# Minibinder edits against a Rhizobiaceae polymer-forming cytoskeletal protein

The target was a polymer-forming cytoskeletal protein from Rhizobiaceae, possibly one domain of it.

Target sequence: MDVLNGRIAGPFEVRNTVELGGQIESGATVRPGATFFIRGLVGGYLRVQKGARAVVRGIVDGDIEIEEGANVEIYGCVTGRIRDYSGCCRKSSDTA

Starting minibinder: SGFSKLSDEEISRVMRAIAKKVRRFAKKKGITDPEIIREFLRPGLRFFVRMVEKGKSAEEVLRKIDRALEAIKDLGPEEALKTFKEILKELVQ

A model of the two together, with the target as the first chain:
Amino acid sequence: MDVLNGRIAGPFEVRNTVELGGQIESGATVRPGATFFIRGLVGGYLRVQKGARAVVRGIVDGDIEIEEGANVEIYGCVTGRIRDYSGCCRKSSDTA
Amino acid sequence: SGFSKLSDEEISRVMRAIAKKVRRFAKKKGITDPEIIREFLRPGLRFFVRMVEKGKSAEEVLRKIDRALEAIKDLGPEEALKTFKEILKELVQ
Repeated sequence: MDVLNGRIAGPFEVRNTVELGGQIESGATVRPGATFFIRGLVGGYLRVQKGARAVVRGIVDGDIEIEEGANVEIYGCVTGRIRDYSGCCRKSSDTA
Repeated sequence: SGFSKLSDEEISRVMRAIAKKVRRFAKKKGITDPEIIREFLRPGLRFFVRMVEKGKSAEEVLRKIDRALEAIKDLGPEEALKTFKEILKELVQ
């Protein structure tokens, strides 16, 4: 598992299992087969592709797009819209 | 970075607390537009991230958000948002 700290301009592509403790400013995409644990901040957008997984415990400051066949769990905050084409996004927190 | 010192549960709990404070502030000002509420929420959440990067406690983050919200309670909405961002930027320092 890769751990990303500090500030990353983005856009960033997640290709393996990654935990974000820092910030990505200009968007992130979770590619098929990858898992993204977000404890920090993703700005711009978050796209979770078919066969990808994301767990949001920090912030997505932007929209989330969840493709059919993706898996997203939201425990943190999302300031934008959640475009859930998977039909199975689970969230347990207040979002904007 | 500083998030390694917080549990997953603490991160989520603090994020919800910030959202609750912003929504309570908005209710008291009669702000009902979700997009305007989001504009206040964004700097509050970004402030938390910056403070955690600096190793500050969740308690300090929440106290400083309370202080910032109190300072802007009597301003009109546009000036309130501008001032909120400025206060939070200074409080990170």

All structures were modeled, and the effects on binding estimated from them have not been tested experimentally.

## Trial 1: L6A/L45E

In the starting binder, the first baseline, L6 made a backbone hydrogen bond to target R39, and L45 lay against target I59 and C77. L6A/L45E was predicted to be severely damaging. No reliable complex emerged, possibly because glutamate put a charge on a nonpolar patch.

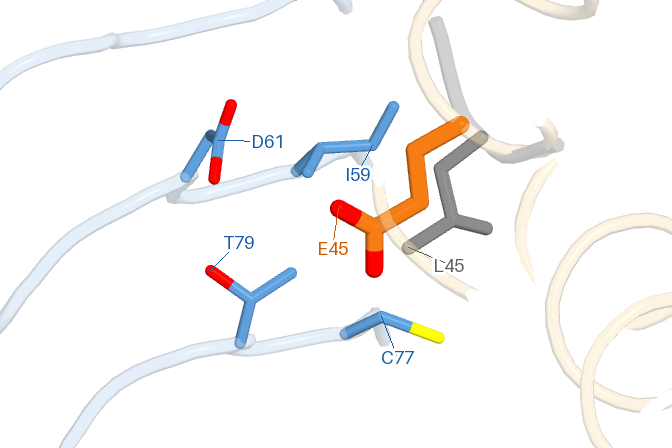
L45E overlaid on the baseline pose near target I59 and C77, with the old side chain gray, the new one orange and target residues blue. In every panel, a dashed line is a polar contact in that particular model; only those that persist from model to model count as bonds in the text.

## Trial 2: R42M/R46W

Both binder arginines formed salt bridges with target D61, and R46 also reached target E25 and L41. The variant ranked far worse. Its placement was uncertain, but leaving these acidic residues without polar partners was a plausible cause.

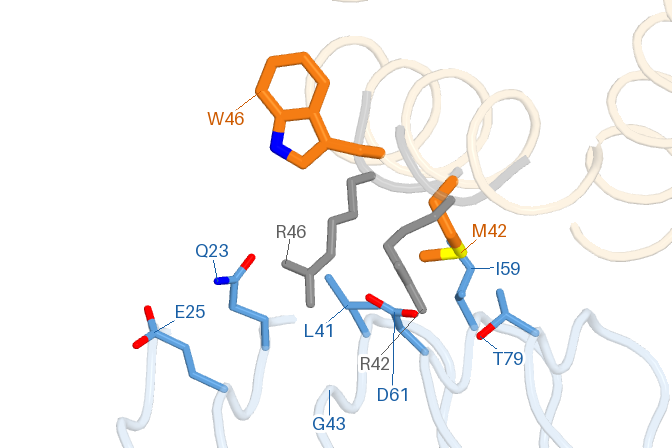
R42M/R46W with target E25, L41 and D61.

## Trial 3: F3Q/V49F

Binder F3 covered target R39 and G40, while V49 met target Q23 and L41. By the model, F3Q/V49F was much less likely to bind. With no dependable pose, lost nonpolar contact at position 3 and crowding at 49 both remained possible explanations.

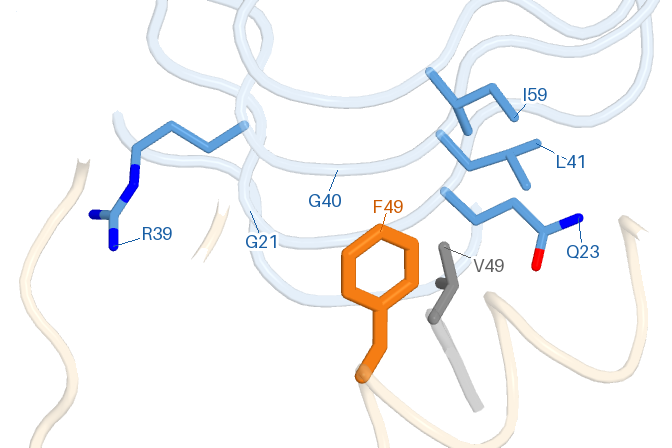
V49F with target Q23 and L41.

## Trial 4: R16M/L41F

Binder R16 hydrogen-bonded to target S92 and the Y75 backbone, and binder L41 only grazed target A96. The pair ranked worse, and its binding mode was unresolved. Methionine's inability to donate side-chain hydrogen bonds may have mattered, as may phenylalanine's bulk.

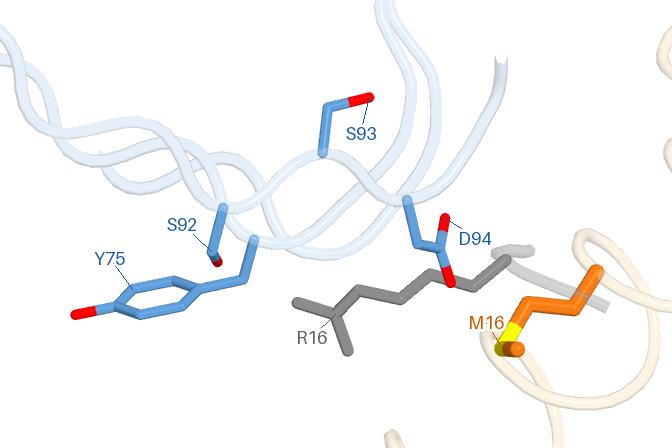
R16M with target Y75, S92 and D94.

## Trial 5: R38S/L41W

Binder R38 rested on target T79 and hydrogen-bonded to its backbone, while binder L41 sat at the margin by target A96. These edits were predicted to be very damaging. The model could not settle on a complex; serine was perhaps too short, or tryptophan too large.

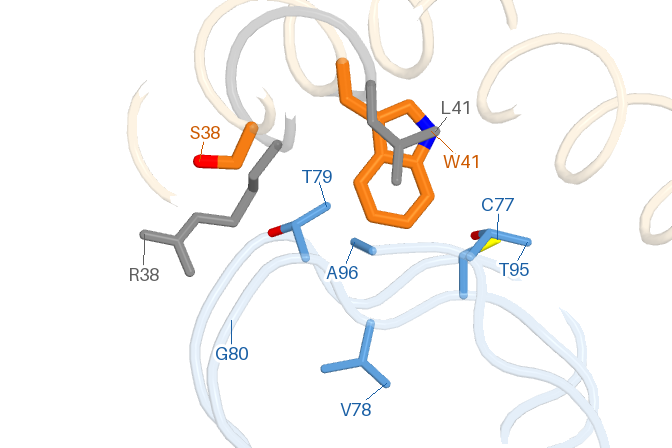
R38S/L41W with target C77, T79 and A96.

## Trial 6: F3L/R46Y

The edits replaced binder F3, over target R39 and G40, and R46, paired with target E25 and D61. F3L/R46Y was predicted to be tolerated, and the baseline stayed. L3 still touched target R39 and made a backbone hydrogen bond with G21. Y46 lay against target Q23 and L41 and hydrogen-bonded to D61, which may have offset the lost salt bridges.

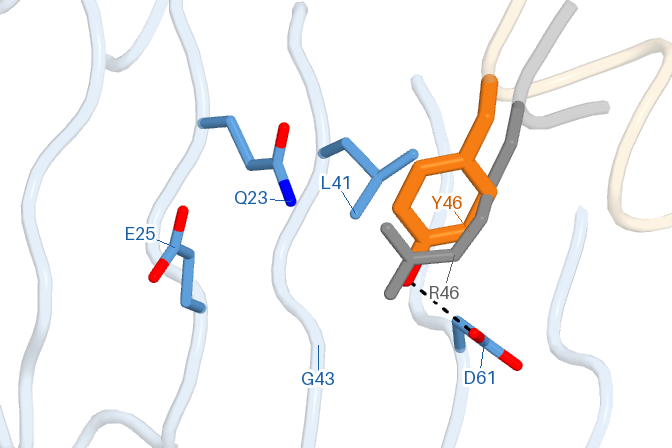
R46Y with target Q23, E25, L41 and D61.

## Trial 7: F3I/R38S

Binder F3 contacted target R39 and G40, and R38 held the target T79 backbone. This combination ranked far worse and gave no trustworthy pose. A second poor result with R38S cast suspicion on serine, although it was never tested alone.

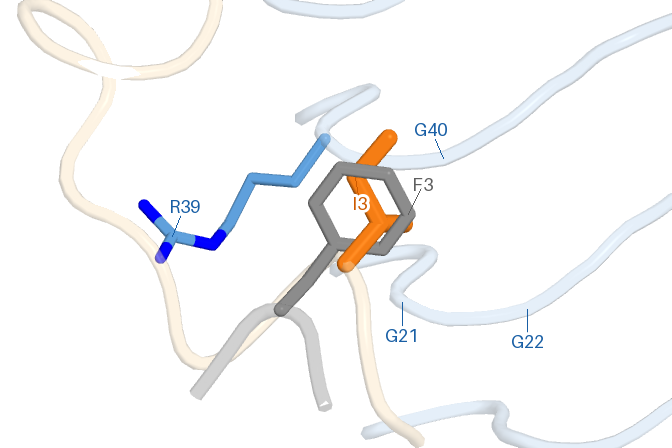
F3I overlaid on the baseline pose near target G21, R39 and G40.

## Trial 8: D8W/R50D

Binder D8 formed salt bridges with target R39 and R57, whereas R50 sat near the like-charged target R7. The model judged D8W/R50D less likely to bind and could not place it reliably. Losing the aspartate's charge pairing may have outweighed any relief of repulsion.

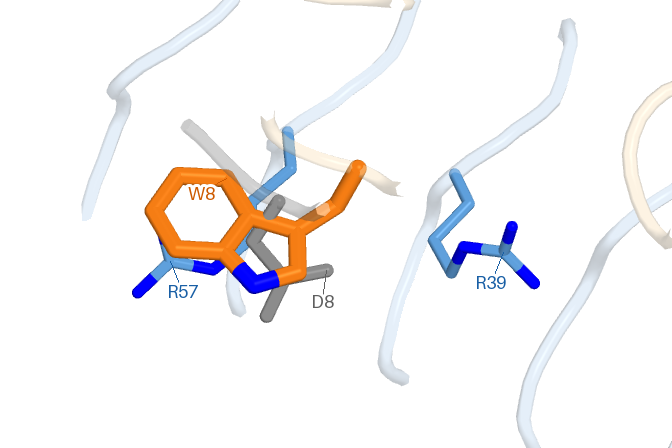
D8W with target R39 and R57.

## Trial 9: E35K/R38F

Binder E35 had no persistent target contact, and R38 bonded to the target T79 backbone. E35K/R38F ranked worse, even though binder E53 gained a salt bridge with target R7. K35 stayed off the interface. F38 touched target T79 without hydrogen-bonding to it, a possible source of the decline.

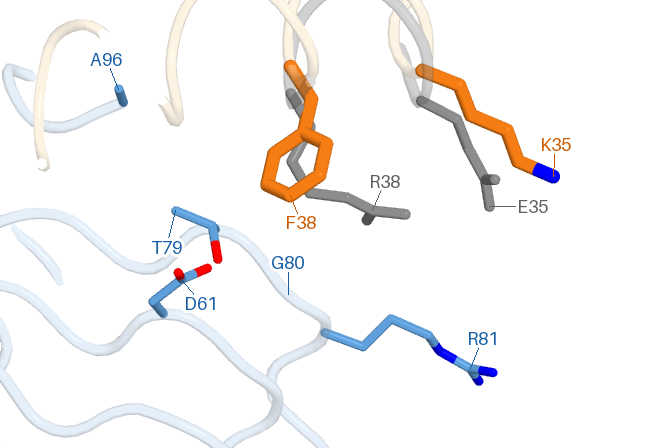
E35K/R38F with target T79, G80 and R81.

## Trial 10: R46F/E53Y

Binder R46 paired with target E25 and D61, and E53 hydrogen-bonded to target Q23. Changing both was predicted to be highly damaging, and no clear pose resulted. Phenylalanine lacks the hydroxyl that tyrosine had offered target D61, though E53Y could equally have been responsible.

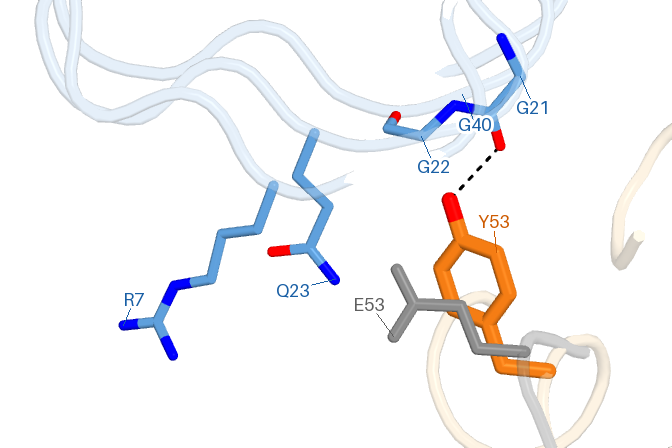
E53Y with target R7 and Q23.

## Trial 11: K28R/I65V

Neither binder K28, in helix 1, nor I65, in helix 3, touched the target consistently. The variant ranked better and became the baseline. Both new residues also stayed clear, so any effect was presumably indirect. Target R57 lost its salt bridge to binder D8 but gained contact with I11 and a backbone hydrogen bond with S12.

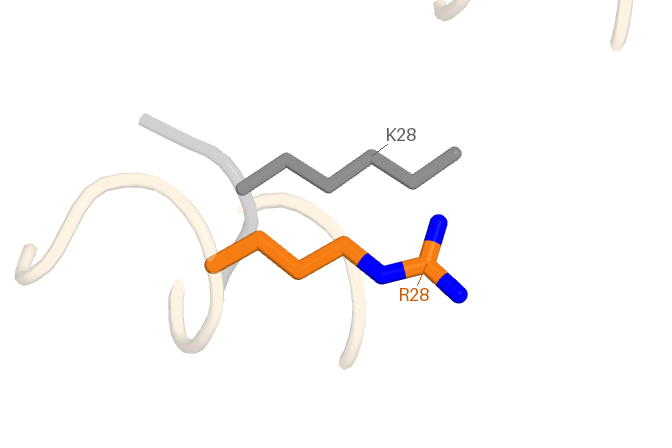
K28R, with no target residue close enough to draw.

## Trial 12: S7T/M15N

Binder S7 brushed target R39, and M15, in helix 1, lay across target G58 and I59. By the model, S7T/M15N was far more likely to bind, and it was carried forward. T7 remained peripheral, and N15 kept only the contact with target I59. The contacts did not explain the gain, though a shorter residue may have fitted better.

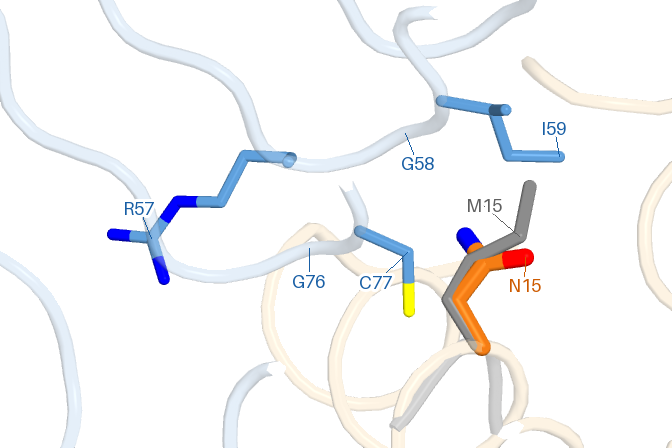
M15N with target G58, I59 and C77.

## Trial 13: N15V/K20R

Binder N15 touched target I59, while K20 had no lasting partner. N15V/K20R was predicted to be advantageous and became the baseline. V15 nestled against target G58, I59, G76 and C77, a patch that probably suited a compact nonpolar residue. Binder R20 formed a salt bridge with target D94, and D8 regained its bridge to target R57.

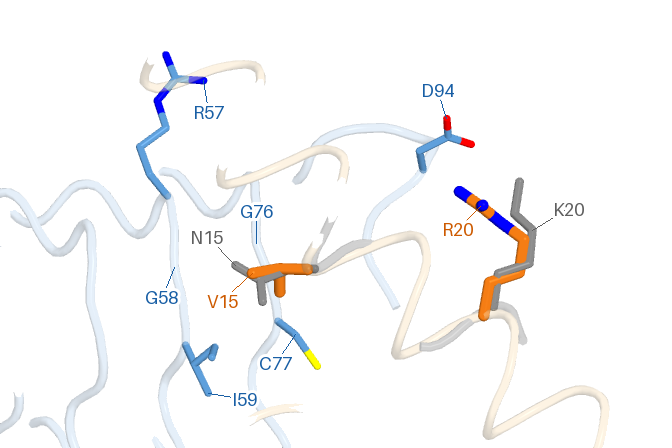
N15V/K20R with target G58, I59, G76, C77 and D94.

## Trial 14: R42E/E53Q

Binder R42 was charge-paired with target D61, and E53 hydrogen-bonded to target Q23. The result ranked far worse, with no credible docking. Repulsion between E42 and target D61 was the likelier cause, since glutamine can still hydrogen-bond.

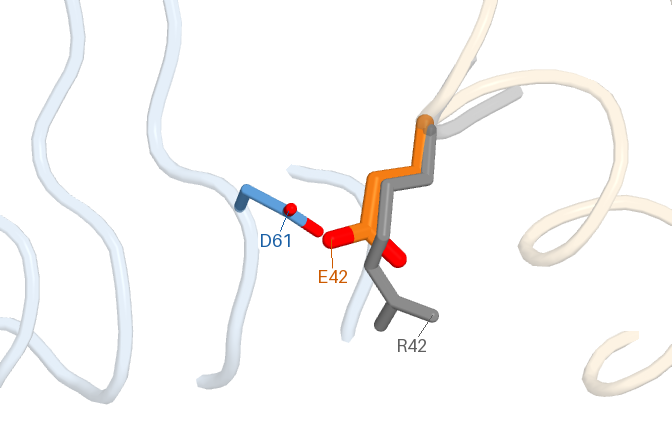
R42E overlaid on the baseline pose near target D61.

## Trial 15: T7S/R46Y

Binder T7 skimmed target R39, and R46 bridged target E25 and D61. The variant ranked about level and was not kept. S7 stayed marginal, while Y46 again touched target L41 and hydrogen-bonded to D61. Restoring serine at no apparent cost hinted that M15N had mattered more in trial 12.

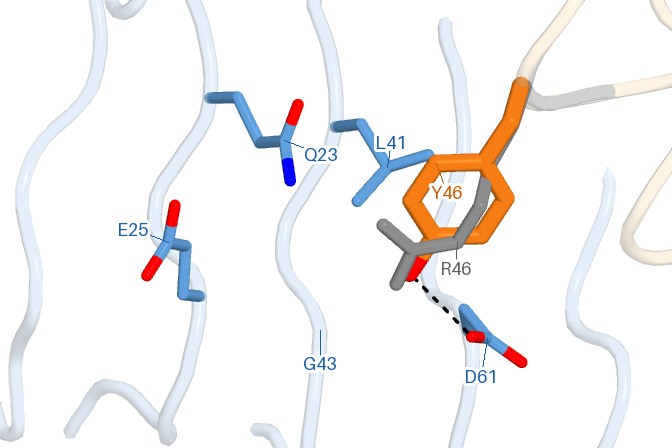
R46Y with target E25, L41 and D61.

## Trial 16: R16Q/R38Q

Binder R16 and R38 hydrogen-bonded to the backbones of target Y75 and T79, respectively. The glutamines were predicted to be tolerated, leaving the baseline unchanged. Q16 bonded to target S92 and the Y75 backbone, and Q38 to target T79. Hydrogen bonding therefore seemed more important than charge at both positions.

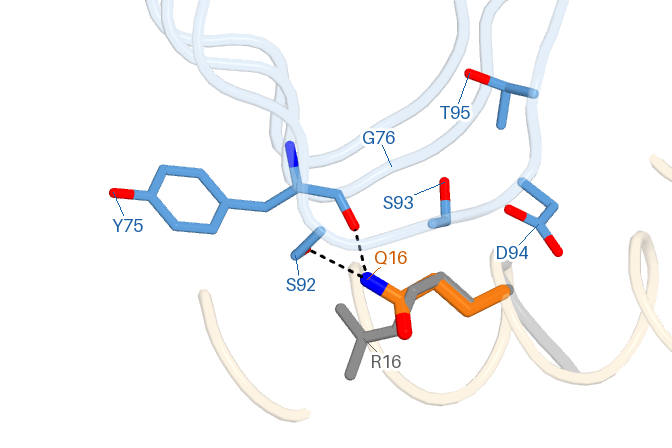
R16Q with target Y75, G76 and S92.

## Trial 17: F3Y/R20S

Binder F3 lay over target G21, R39 and G40, and R20 paired with target D94. The model found F3Y/R20S about as likely to bind, and it was not adopted. Y3 preserved the ring's contacts, whereas S20 lost touch with the target. That salt bridge thus looked dispensable, pointing tentatively to N15V for the gain in trial 13.

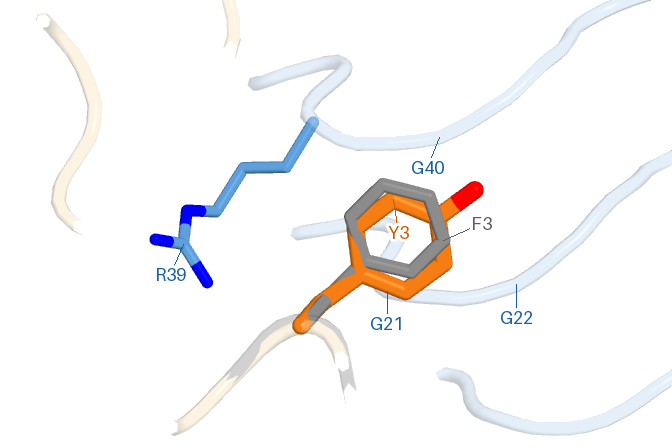
F3Y with target G21, R39 and G40.

## Trial 18: R16Q/R46Y

Binder R16 held the target Y75 backbone, and R46 paired with target E25 and D61. The ranking hardly moved, so the baseline stood. Q16 hydrogen-bonded to the backbones of target Y75 and G76, and Y46 to target D61. Neutral donors again appeared adequate, even with the salt bridges from binder D8 to target R57 and binder R20 to target D94 gone.

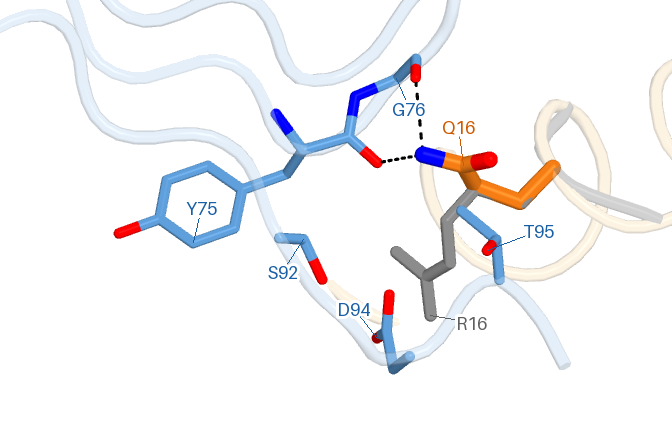
R16Q with target Y75, G76 and D94.

## Trial 19: S4Y/I11Y

Binder S4 lightly touched target R39, and I11 leaned against it. These edits were predicted to be damaging and were dropped. Y4 made no stable contact. Y11 hydrogen-bonded to the target R39 backbone and reached R57 and G58, but binder F3 lost its hold on target G21 and R39. The larger residue may have displaced the binder's N-terminal loop.

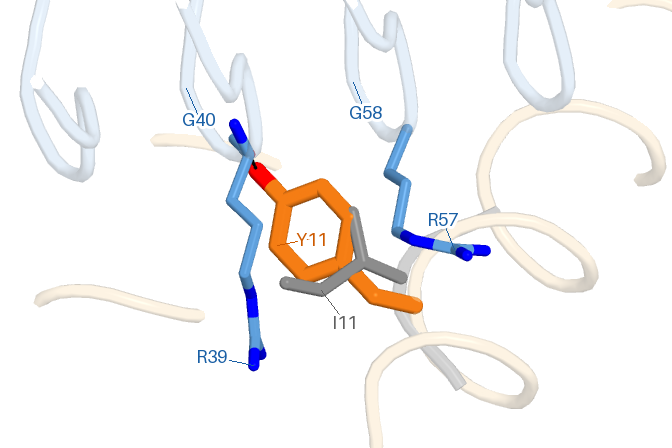
I11Y with target R39, R57 and G58.

## Final design

The best design came from trial 13 and differed from the start by S7T/M15V/K20R/K28R/I65V. It ranked far better than the start and had a confidently predicted interface.

Final sequence: SGFSKLTDEEISRVVRAIARKVRRFAKRKGITDPEIIREFLRPGLRFFVRMVEKGKSAEEVLRKVDRALEAIKDLGPEEALKTFKEILKELVQ

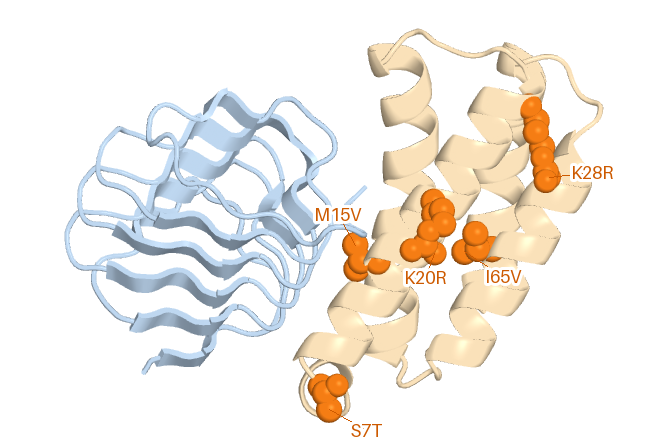
The final complex, with the target pale blue, the binder pale orange and side chains changed from the start as orange spheres.

## What the predictions favored

Because edits came in pairs, single-position preferences remained inferences. The predictions favored nonpolar contact around target I59 and C77, supplied by a compact V15 and by L45, with binder V49 against target L41. Near target R39, they favored an aromatic residue or leucine at binder position 3, alongside I11 and the acidic D8.

Target D61 was best served by binder R42, with arginine or tyrosine at 46. Binder positions 16 and 38 suited long hydrogen-bond donors, arginine or glutamine, facing target Y75 and T79. Binder E53 supplied a polar partner for target Q23.

Changes to avoid, by the model, were acids at binder 42 or 45, serine at 38, nonpolar replacements at 16, 38, 42 or 46, and bulky aromatics at 8, 11, 41, 49 or 53.